Substitutions in a minibinder against copper resistance protein C

Target, copper resistance protein C from Pseudomonadota: MMTLAKHGITSLIVGGMLFSSQVLAHAHIDTANPADGANVSSPKTISLTFTESLELPFSGIELTNADGQAVPLGDSALRNKDMTLTAPVTKALTPGEYEIKWHALSTDGHKTDGDYHFNVTP

Starting binder, 75 residues: DPLSTGTPAERRARAREIARNRLESFETFAERVRDRALMRRTFERVRRTLQRLPQPEALRRARAAFERAMRANPQ

Structure prediction before any mutation:
């Protein structure tokens, strides 16, 4: 019956999308310092607070300058019941735009990642 | 608890995804890390998680990755 293929796809999309979106909680950034789009003096630490606890060995922060070059960070650590991922900024950042890329594995087993930008003022 | 809700098929799929994410993350970690004590502690956490899942292949592969890493980094 042709109805199985078409109606099955529709039913799956509706059921799957709604249920998966509501039940599959993923670690998302709740608070970031520097904040997305912020204009700040050179931070001493990058601090990302997530909605869930993380697995430190499987979570990380990468920093890139405006020229696309990786900026080394110190060793990552977890704070705040393992919900806050931190990395020290070991050398003062020159003025300009920076991109943070992050990846996280939550303790309930879900992977997420994201990126954002901030600016360092002179 | 992500394994306490849904149909049996949905719970099995979720368990497979959780196991896959743990295994893949550990395999990447094991290729990069040289600290033997950190490697041991991290594997033990992964092992405890995988033991609770009905995914024995993931545990076998994680253990294999751990053993390879320890042989490659004997110090």
């Amino acid at each position: 019956m042709m109805t199985l293929a078409k109606h099955g796809i529709t039913s799956l999309i509706v059921g799957g999308m709604l249920f998966s979106s509501q039940v599959l909680a993923h670690a998302h950034i709740d608070t970031a310092n520097p904040a997305d789009g912020a204009n700040v003096s050179s931070p001493k630490t990058i601090s990302l607070t997530f909605t869930e606890s993380l697995e430190l060995p499987f979570s990380g922060i990468e920093l890139t300058n405006a020229d696309g070059q990786a900026v080394p960070l110190g060793d990552s650590a977890l704070r705040n019941k393992d919900m806050t991922l931190t990395a020290p900024v070991t050398k003062a950042l020159t003025p300009g735009e920076y991109e943070i890329k992050w990846h996280a594995l939550s303790t309930d087993g879900h992977k997420t990642d994201g990126d954002y930008h901030f600016n360092v003022t002179p | 608890d992500p394994l306490s809700t849904g149909t049996p098929a949905e719970r099995r799929a979720r368990a497979r995804e959780i196991a896959r994410n743990r295994l893949e993350s550990f395999e990447t970690f094991a290729e990069r890390v040289r600290d033997r004590a950190l490697m041991r502690r991290t594997f033990e956490r992964v092992r405890r998680t995988l033991q609770r899942l009905p995914q024995p292949e993931a545990l076998r592969r994680a253990r294999a990755a751990f053993e390879r890493a320890m042989r490659a980094n004997p110090q």

All structures were modeled, and the binding outcomes were predicted from those models rather than measured.

1. The first candidate combined Pro2Ser in the binder's opening loop with Arg22Thr, Ser25Met and Phe29Met in helix 1. On the target, Pro2 had touched Asp108, Ser25 had touched Phe58, and Phe29 had covered Pro57 and Phe58. Arg22 had formed a salt bridge with target Glu55, lain against Leu105 and hydrogen-bonded to the backbone of Ser106 and Thr107. The candidate was predicted to bind far worse than the parent sequence, the best design so far. No reliable complex emerged, and the four effects could not be separated.

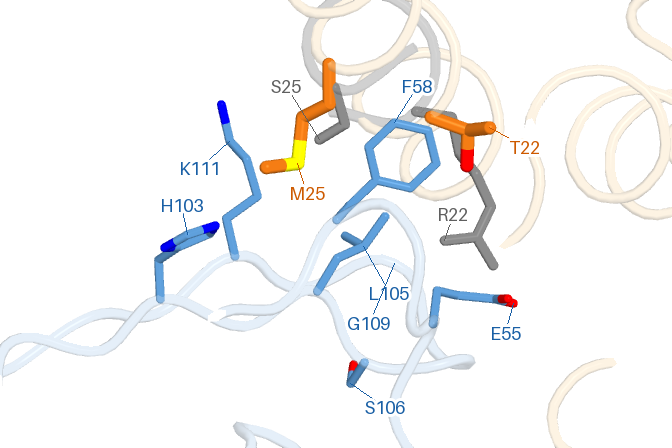
Arg22Thr and Ser25Met near target Glu55, Phe58 and Leu105, with old side chains gray, new ones orange and target residues blue. Only one of the repeated predictions is pictured each time, with dashes for its possible hydrogen bonds; the description keeps to bonds found in a majority of the models.

2. Arg22Gln alone replaced the binder arginine that spanned target Glu55, Leu105, Ser106 and Thr107. It scored below the parent sequence. Gln22 touched only target Gly109, while binder Ile18 picked up target His110. The shorter, neutral side chain probably could not span the same patch.

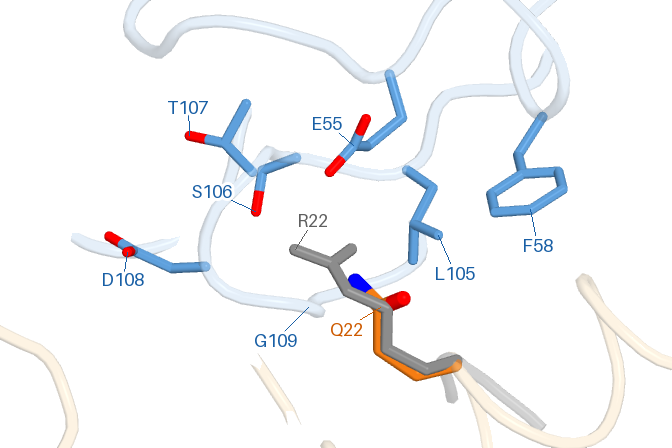
Arg22Gln beside target Glu55, Leu105 and Gly109.

3. Asn21Leu and Arg22Ile in helix 1 came with Arg45Lys and Val46Arg in helix 2. Asn21 had hydrogen-bonded to the target's Gly109 backbone and touched Lys111, both arginines had paired with target Glu55, and Val46 had met target Phe58. The set was computed to be highly unfavorable. The binder's placement was uncertain, perhaps because aliphatic side chains at 21 and 22 could not supply the lost hydrogen bonds.

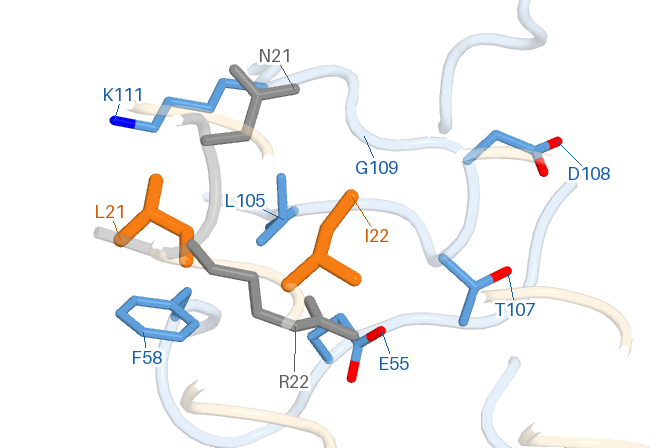
Arg22Ile and Asn21Leu with target Glu55, Gly109 and Lys111.

4. Pro2Glu, Ile18Ser, Asn21Trp and Thr42Phe were made together. The first three sites had lain along target Asp108, Gly109 and Lys111, while Thr42 in helix 2 had rested on target Pro57 and Phe58. The substitutions were predicted to diminish binding sharply, and no dependable arrangement was found. Two large rings replacing small polar groups may have crowded the interface.

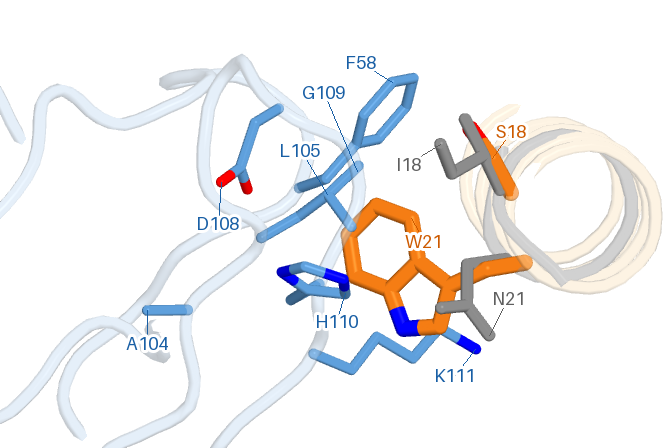
Asn21Trp and Ile18Ser, overlaid on the parent's pose, near target Asp108, Gly109 and Lys111.

5. This candidate carried Asn21Tyr, Ser25Glu, Phe29Ile and Thr42Leu. Asn21 had bonded to the target's Gly109 backbone, and the other three had helped surround target Phe58. It scored far below the parent sequence and lacked a well-defined binding mode. Reshaping so much of the pocket for Phe58 was a plausible cause.

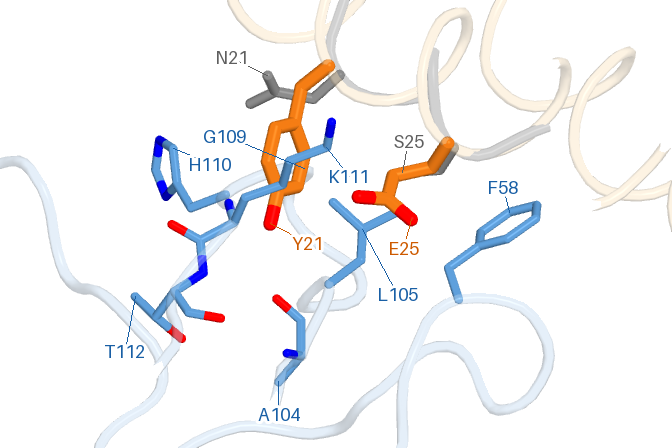
Asn21Tyr and Ser25Glu, overlaid on the parent's pose, near target Phe58, Gly109 and Lys111.

6. Ile18Leu and Phe29Val altered helix 1, where Ile18 had touched target Gly109 and Phe29 had covered target Pro57 and Phe58. Much worse binding was predicted, with no trustworthy model of the complex. Both sites stayed hydrophobic, which suggested that shape or size mattered at one or both.

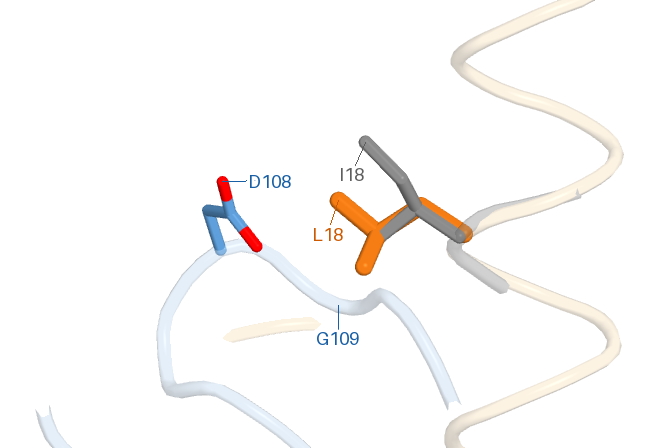
Ile18Leu, overlaid on the parent's pose, beside target Asp108 and Gly109.

7. Phe26Asp and Phe29Leu replaced two helix 1 rings that had contacted target Phe58. The pair was computed to be strongly unfavorable, and the binder could not be placed reliably. Losing aromatic surface and putting a carboxylate beside a nonpolar ring may both have contributed.

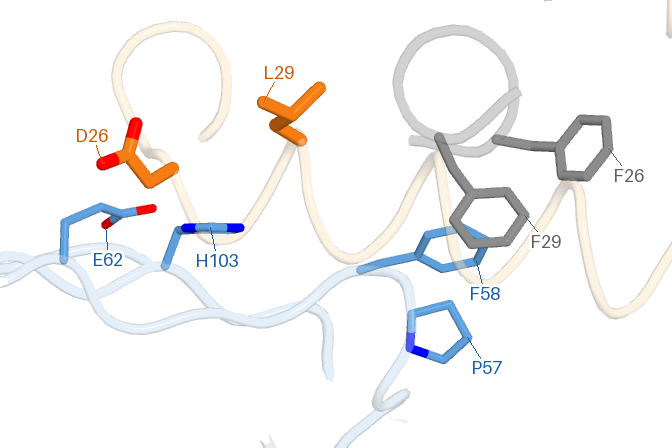
Phe29Leu and Phe26Asp, overlaid on the parent's pose, near target Pro57 and Phe58.

8. Ser25Tyr and Phe29Ile changed another pair of helix 1 neighbors of target Phe58. The candidate was predicted to bind far worse, and its contacts remained unresolved. Tyrosine may have been too large for the serine's space, and isoleucine offered no flat face to the target.

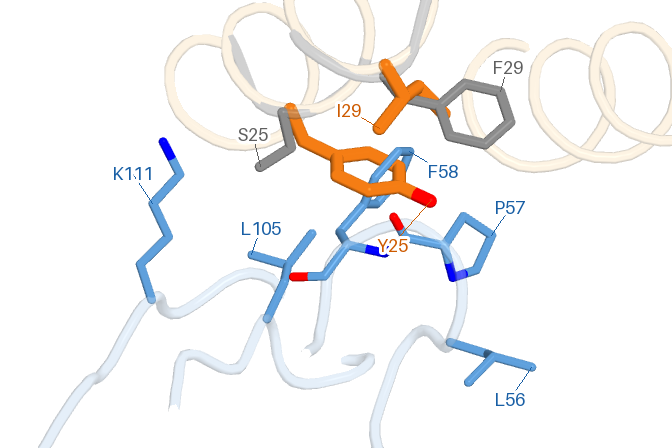
Ser25Tyr and Phe29Ile, overlaid on the parent's pose, with target Pro57, Phe58 and Leu105.

9. Arg14Leu, Ile18Arg, Arg22Asn and Ser25Trp all fell in helix 1. Arg14 had made no steady contact, Ile18 and Ser25 had touched target Gly109 and Phe58 respectively, and Arg22 had reached target Glu55 and Leu105. The combination scored far below the parent sequence, without a credible docked structure. Shortening position 22 and enlarging position 25 were both possible causes.

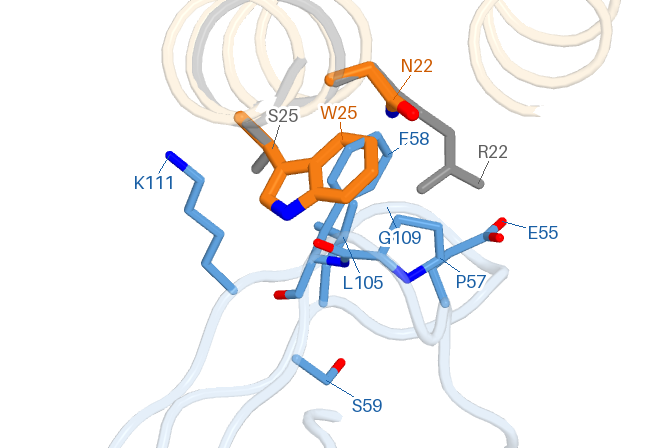
Ser25Trp and Arg22Asn, overlaid on the parent's pose, near target Glu55, Phe58 and Leu105.

10. Arg14Lys, Arg22Lys, Ser25Val and Phe29Asp came next. Arg14 had lacked a stable partner, Arg22 had paired with target Glu55, and Ser25 and Phe29 had flanked target Phe58. They were predicted to diminish binding greatly, leaving the complex ill-defined. Keeping the charges at 14 and 22 evidently did not suffice, perhaps because aspartate suited the nonpolar patch poorly.

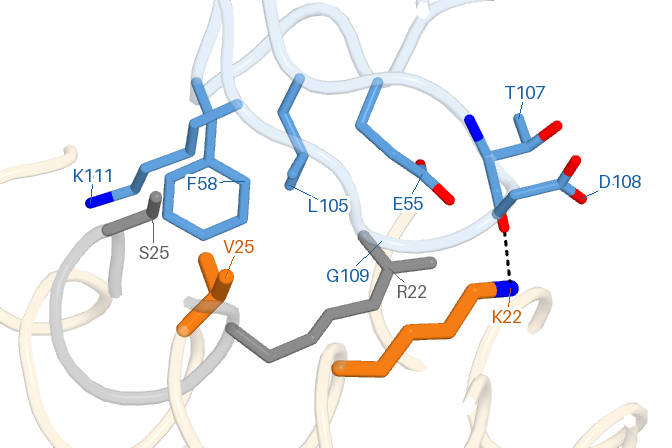
Arg22Lys and Ser25Val with target Glu55, Phe58 and Leu105.

11. Thr42Leu alone changed a helix 2 residue that had rested against target Pro57 and Phe58. It was computed to be very unfavorable and gave no reliable placement. Although leucine is more hydrophobic, its extra bulk probably did not fit this site.

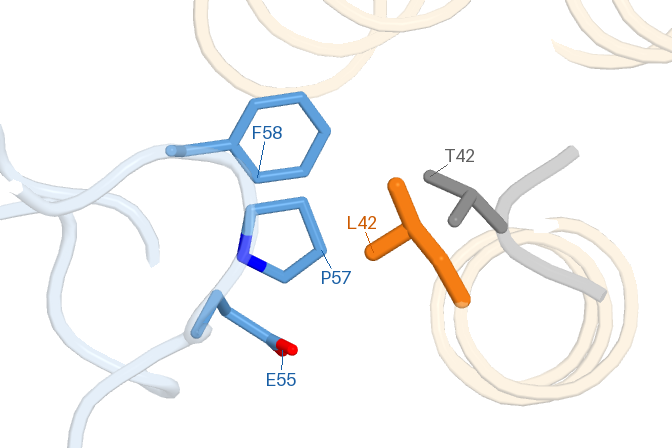
Thr42Leu beside target Glu55, Pro57 and Phe58.

12. Asn21Asp, Arg22His, Glu24Gln and Phe29Ile were combined in helix 1. Asn21 and Arg22 had hydrogen-bonded to the target backbone, Glu24 had formed a salt bridge with target Lys111, and Phe29 had covered target Pro57 and Phe58. The candidate scored far below the parent sequence. No clear interface was modeled, possibly because several polar links and a ring were disturbed at once.

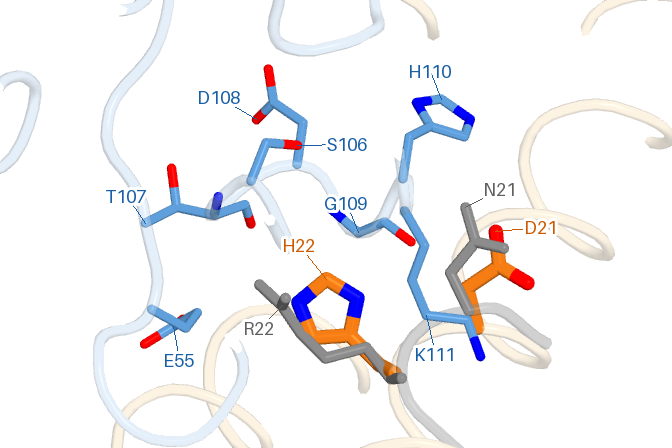
Arg22His and Asn21Asp near target Glu55, Gly109 and Lys111.

13. Phe29Thr and Arg45Asn replaced the binder's ring over target Pro57 and Phe58 and its helix 2 salt bridge to target Glu55. Binding was predicted to be much worse, and the binder's position was uncertain. Both shorter side chains may have fallen short of those partners.

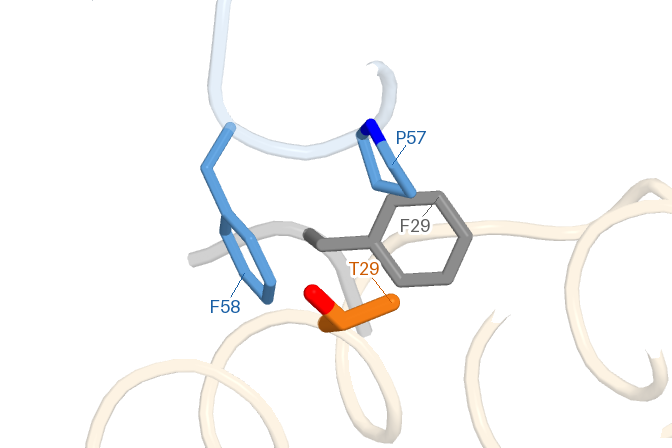
Phe29Thr beside target Pro57 and Phe58.

14. Arg14Trp was paired with Arg22Gln. Of these helix 1 arginines, only Arg22 had held the target steadily, around Glu55 and Leu105. The pair scored far below the parent sequence and yielded no dependable complex. Arg22Gln alone had cost less, so Arg14Trp probably added a penalty that the contacts did not explain.

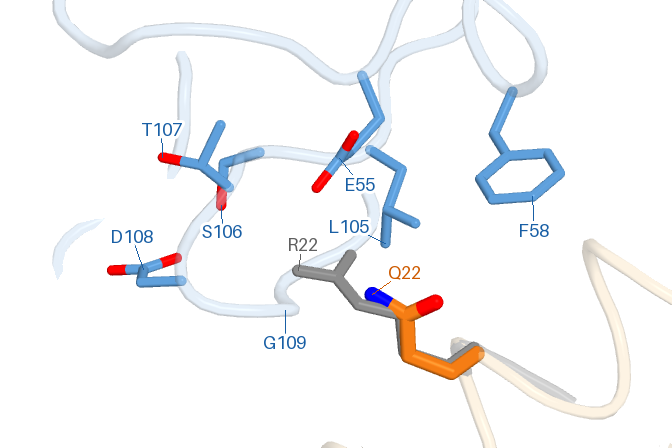
Arg22Gln, overlaid on the parent's pose, near target Glu55, Leu105 and Thr107.

15. Ser25Asn alone modestly enlarged a helix 1 residue lying against target Phe58. It was predicted to diminish binding severely, with no settled binding mode. Position 25 probably had little spare room, consistent with the other larger residues tried there. The starting design still served as the parent sequence.

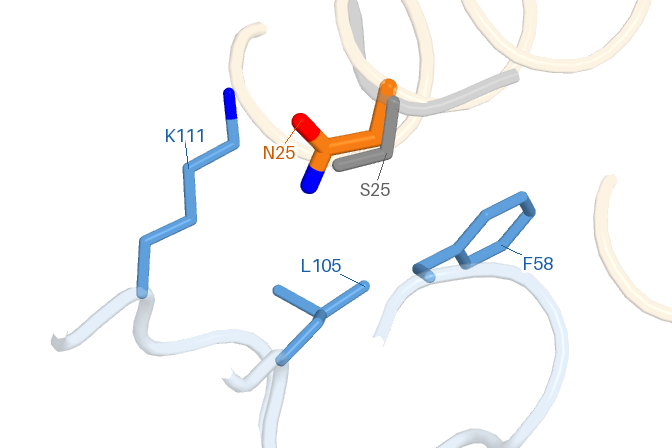
Ser25Asn, overlaid on the parent's pose, with target Phe58, Leu105 and Lys111.

16. Ile18Thr and Phe29Tyr changed the helix 1 residues that had touched target Gly109 and the target's Pro57 and Phe58, respectively. The candidate was predicted to bind far better and became the parent sequence. Both new residues kept those partners, while binder Arg22 lost its packing against target Glu55 but kept the salt bridge. Tyrosine preserved the ring, and either new hydroxyl may have suited a partly exposed site, but the contacts neither explained the gain nor assigned it to one substitution.

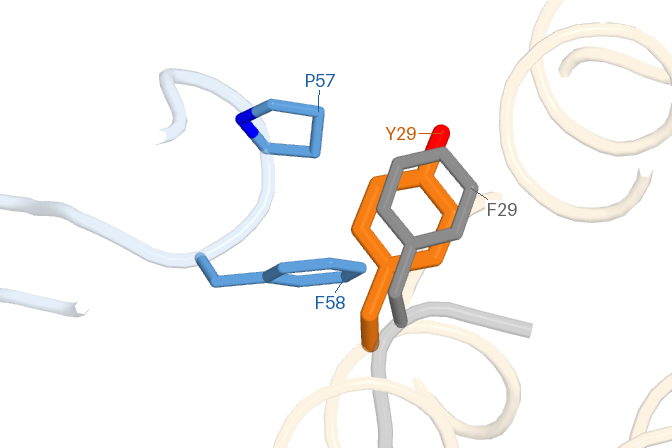
Phe29Tyr beside target Pro57 and Phe58.

17. Arg22Tyr replaced the helix 1 arginine, which in this parent had engaged target Glu55, Leu105 and the Thr107 backbone. The substitution was computed to be favorable and was carried forward. Tyr22 hydrogen-bonded to target Glu55 and the Thr107 backbone, and lay against Glu55, Leu105 and Gly109. Binder Thr18 gained a hydrogen bond to the backbone of target Asp108, although binder Asp1 now sat near that residue's like charge. A rigid ring with a polar tip probably added enough packing to outweigh the lost salt bridge.

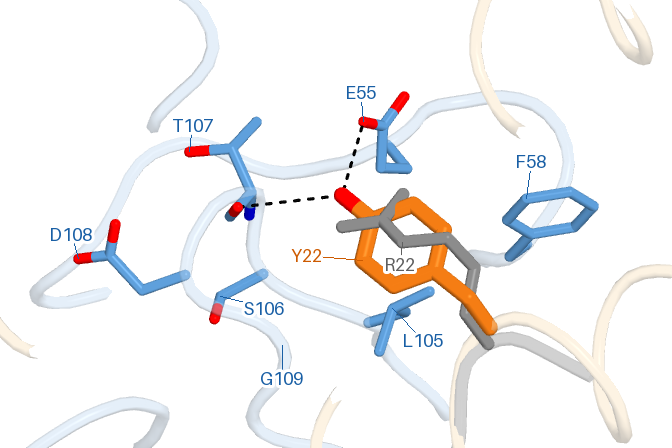
Arg22Tyr among target Glu55, Leu105, Thr107 and Gly109.

18. Asp1Asn, Glu17Ala, Tyr29Phe and Thr42Phe were made together. Asp1 in the opening loop had been near target Asp108, Glu17 in helix 1 had grazed target Gly109, and Tyr29 and Thr42 had each met target Pro57 and Phe58. The candidate scored far below the parent sequence and was dropped. The like-charge pairing disappeared, Ala17 and Phe29 kept the earlier contacts, and binder Arg45 gained packing against target Glu55. However, Phe42 missed target Phe58, and binder Pro2 lost target Asp108. Excess bulk at 42 would agree with Thr42Leu, though removing the Tyr29 hydroxyl may also have mattered.

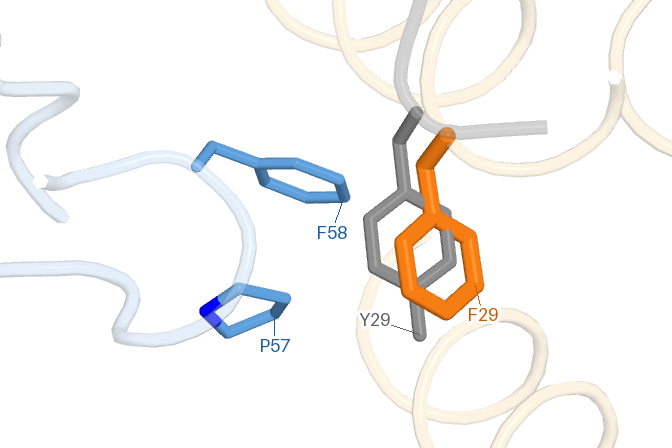
Tyr29Phe beside target Pro57 and Phe58.

19. Glu31Lys in helix 1, Thr49Ile in helix 2, and Pro56Arg and Ala69Trp in helix 3 changed binder residues with no lasting target contact. Together they were predicted to boost binding, and all were kept. The new residues also made no steady contact, but binder Tyr22 gained packing against target Phe58, binder Arg45 did so against target Glu55, and binder Asp1 was no longer close to target Asp108. An indirect effect on how the helices sat was plausible, though no single substitution could be credited.

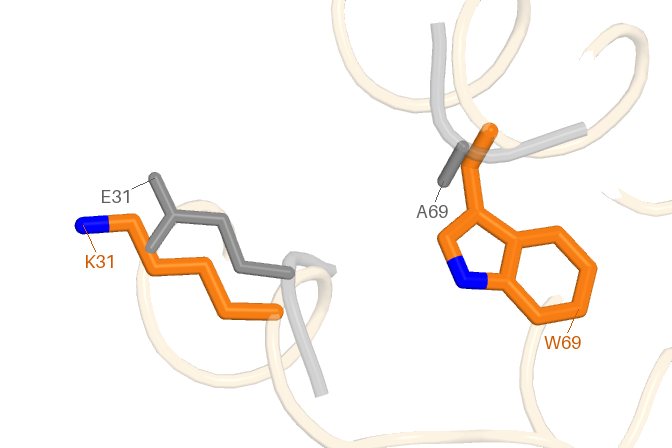
Glu31Lys and Ala69Trp, with no target residue near enough to be drawn.

The best design overall was candidate 19, which carried Ile18Thr, Arg22Tyr, Phe29Tyr, Glu31Lys, Thr49Ile, Pro56Arg and Ala69Trp. It was predicted to bind far better than the starting design, and its interface was modeled with confidence.

Final binder: DPLSTGTPAERRARARETARNYLESFETYAKRVRDRALMRRTFERVRRILQRLPQREALRRARAAFERWMRANPQ

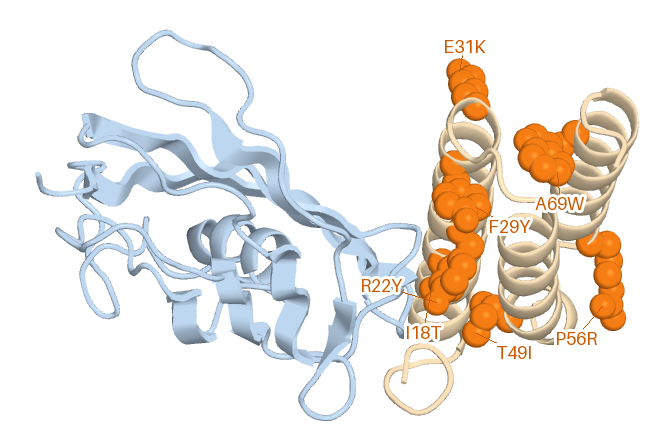
The final complex, with the target pale blue, the binder pale orange and side chains that differ from the start as orange spheres.

The predictions favored a snug pocket around target Phe58, built from binder Tyr22, Ser25, Phe26, Tyr29, Thr42 and Val46, with Tyr29 and Thr42 also covering target Pro57. Small side chains were preferred at 25 and 42, where even asparagine and leucine, respectively, were computed to be very costly. Aromatic rings appeared to suit 26 and 29, although those sites were only changed alongside others. At 22, tyrosine scored above arginine and glutamine below it, pointing to a large side chain able both to cover target Leu105 and to hydrogen-bond to target Glu55 and the Thr107 backbone.

Around that pocket, the favored design used Thr18 and Asn21 to hydrogen-bond to the target backbone at Asp108 and Gly109, rested Pro2 on target Asp108, and paired Glu24 and Arg45 with target Lys111 and Glu55. The predictions argued against enlarging binder positions 25 or 42, shortening 22, or removing the rings at 26 and 29, and they suggested that substitutions away from the interface could still help.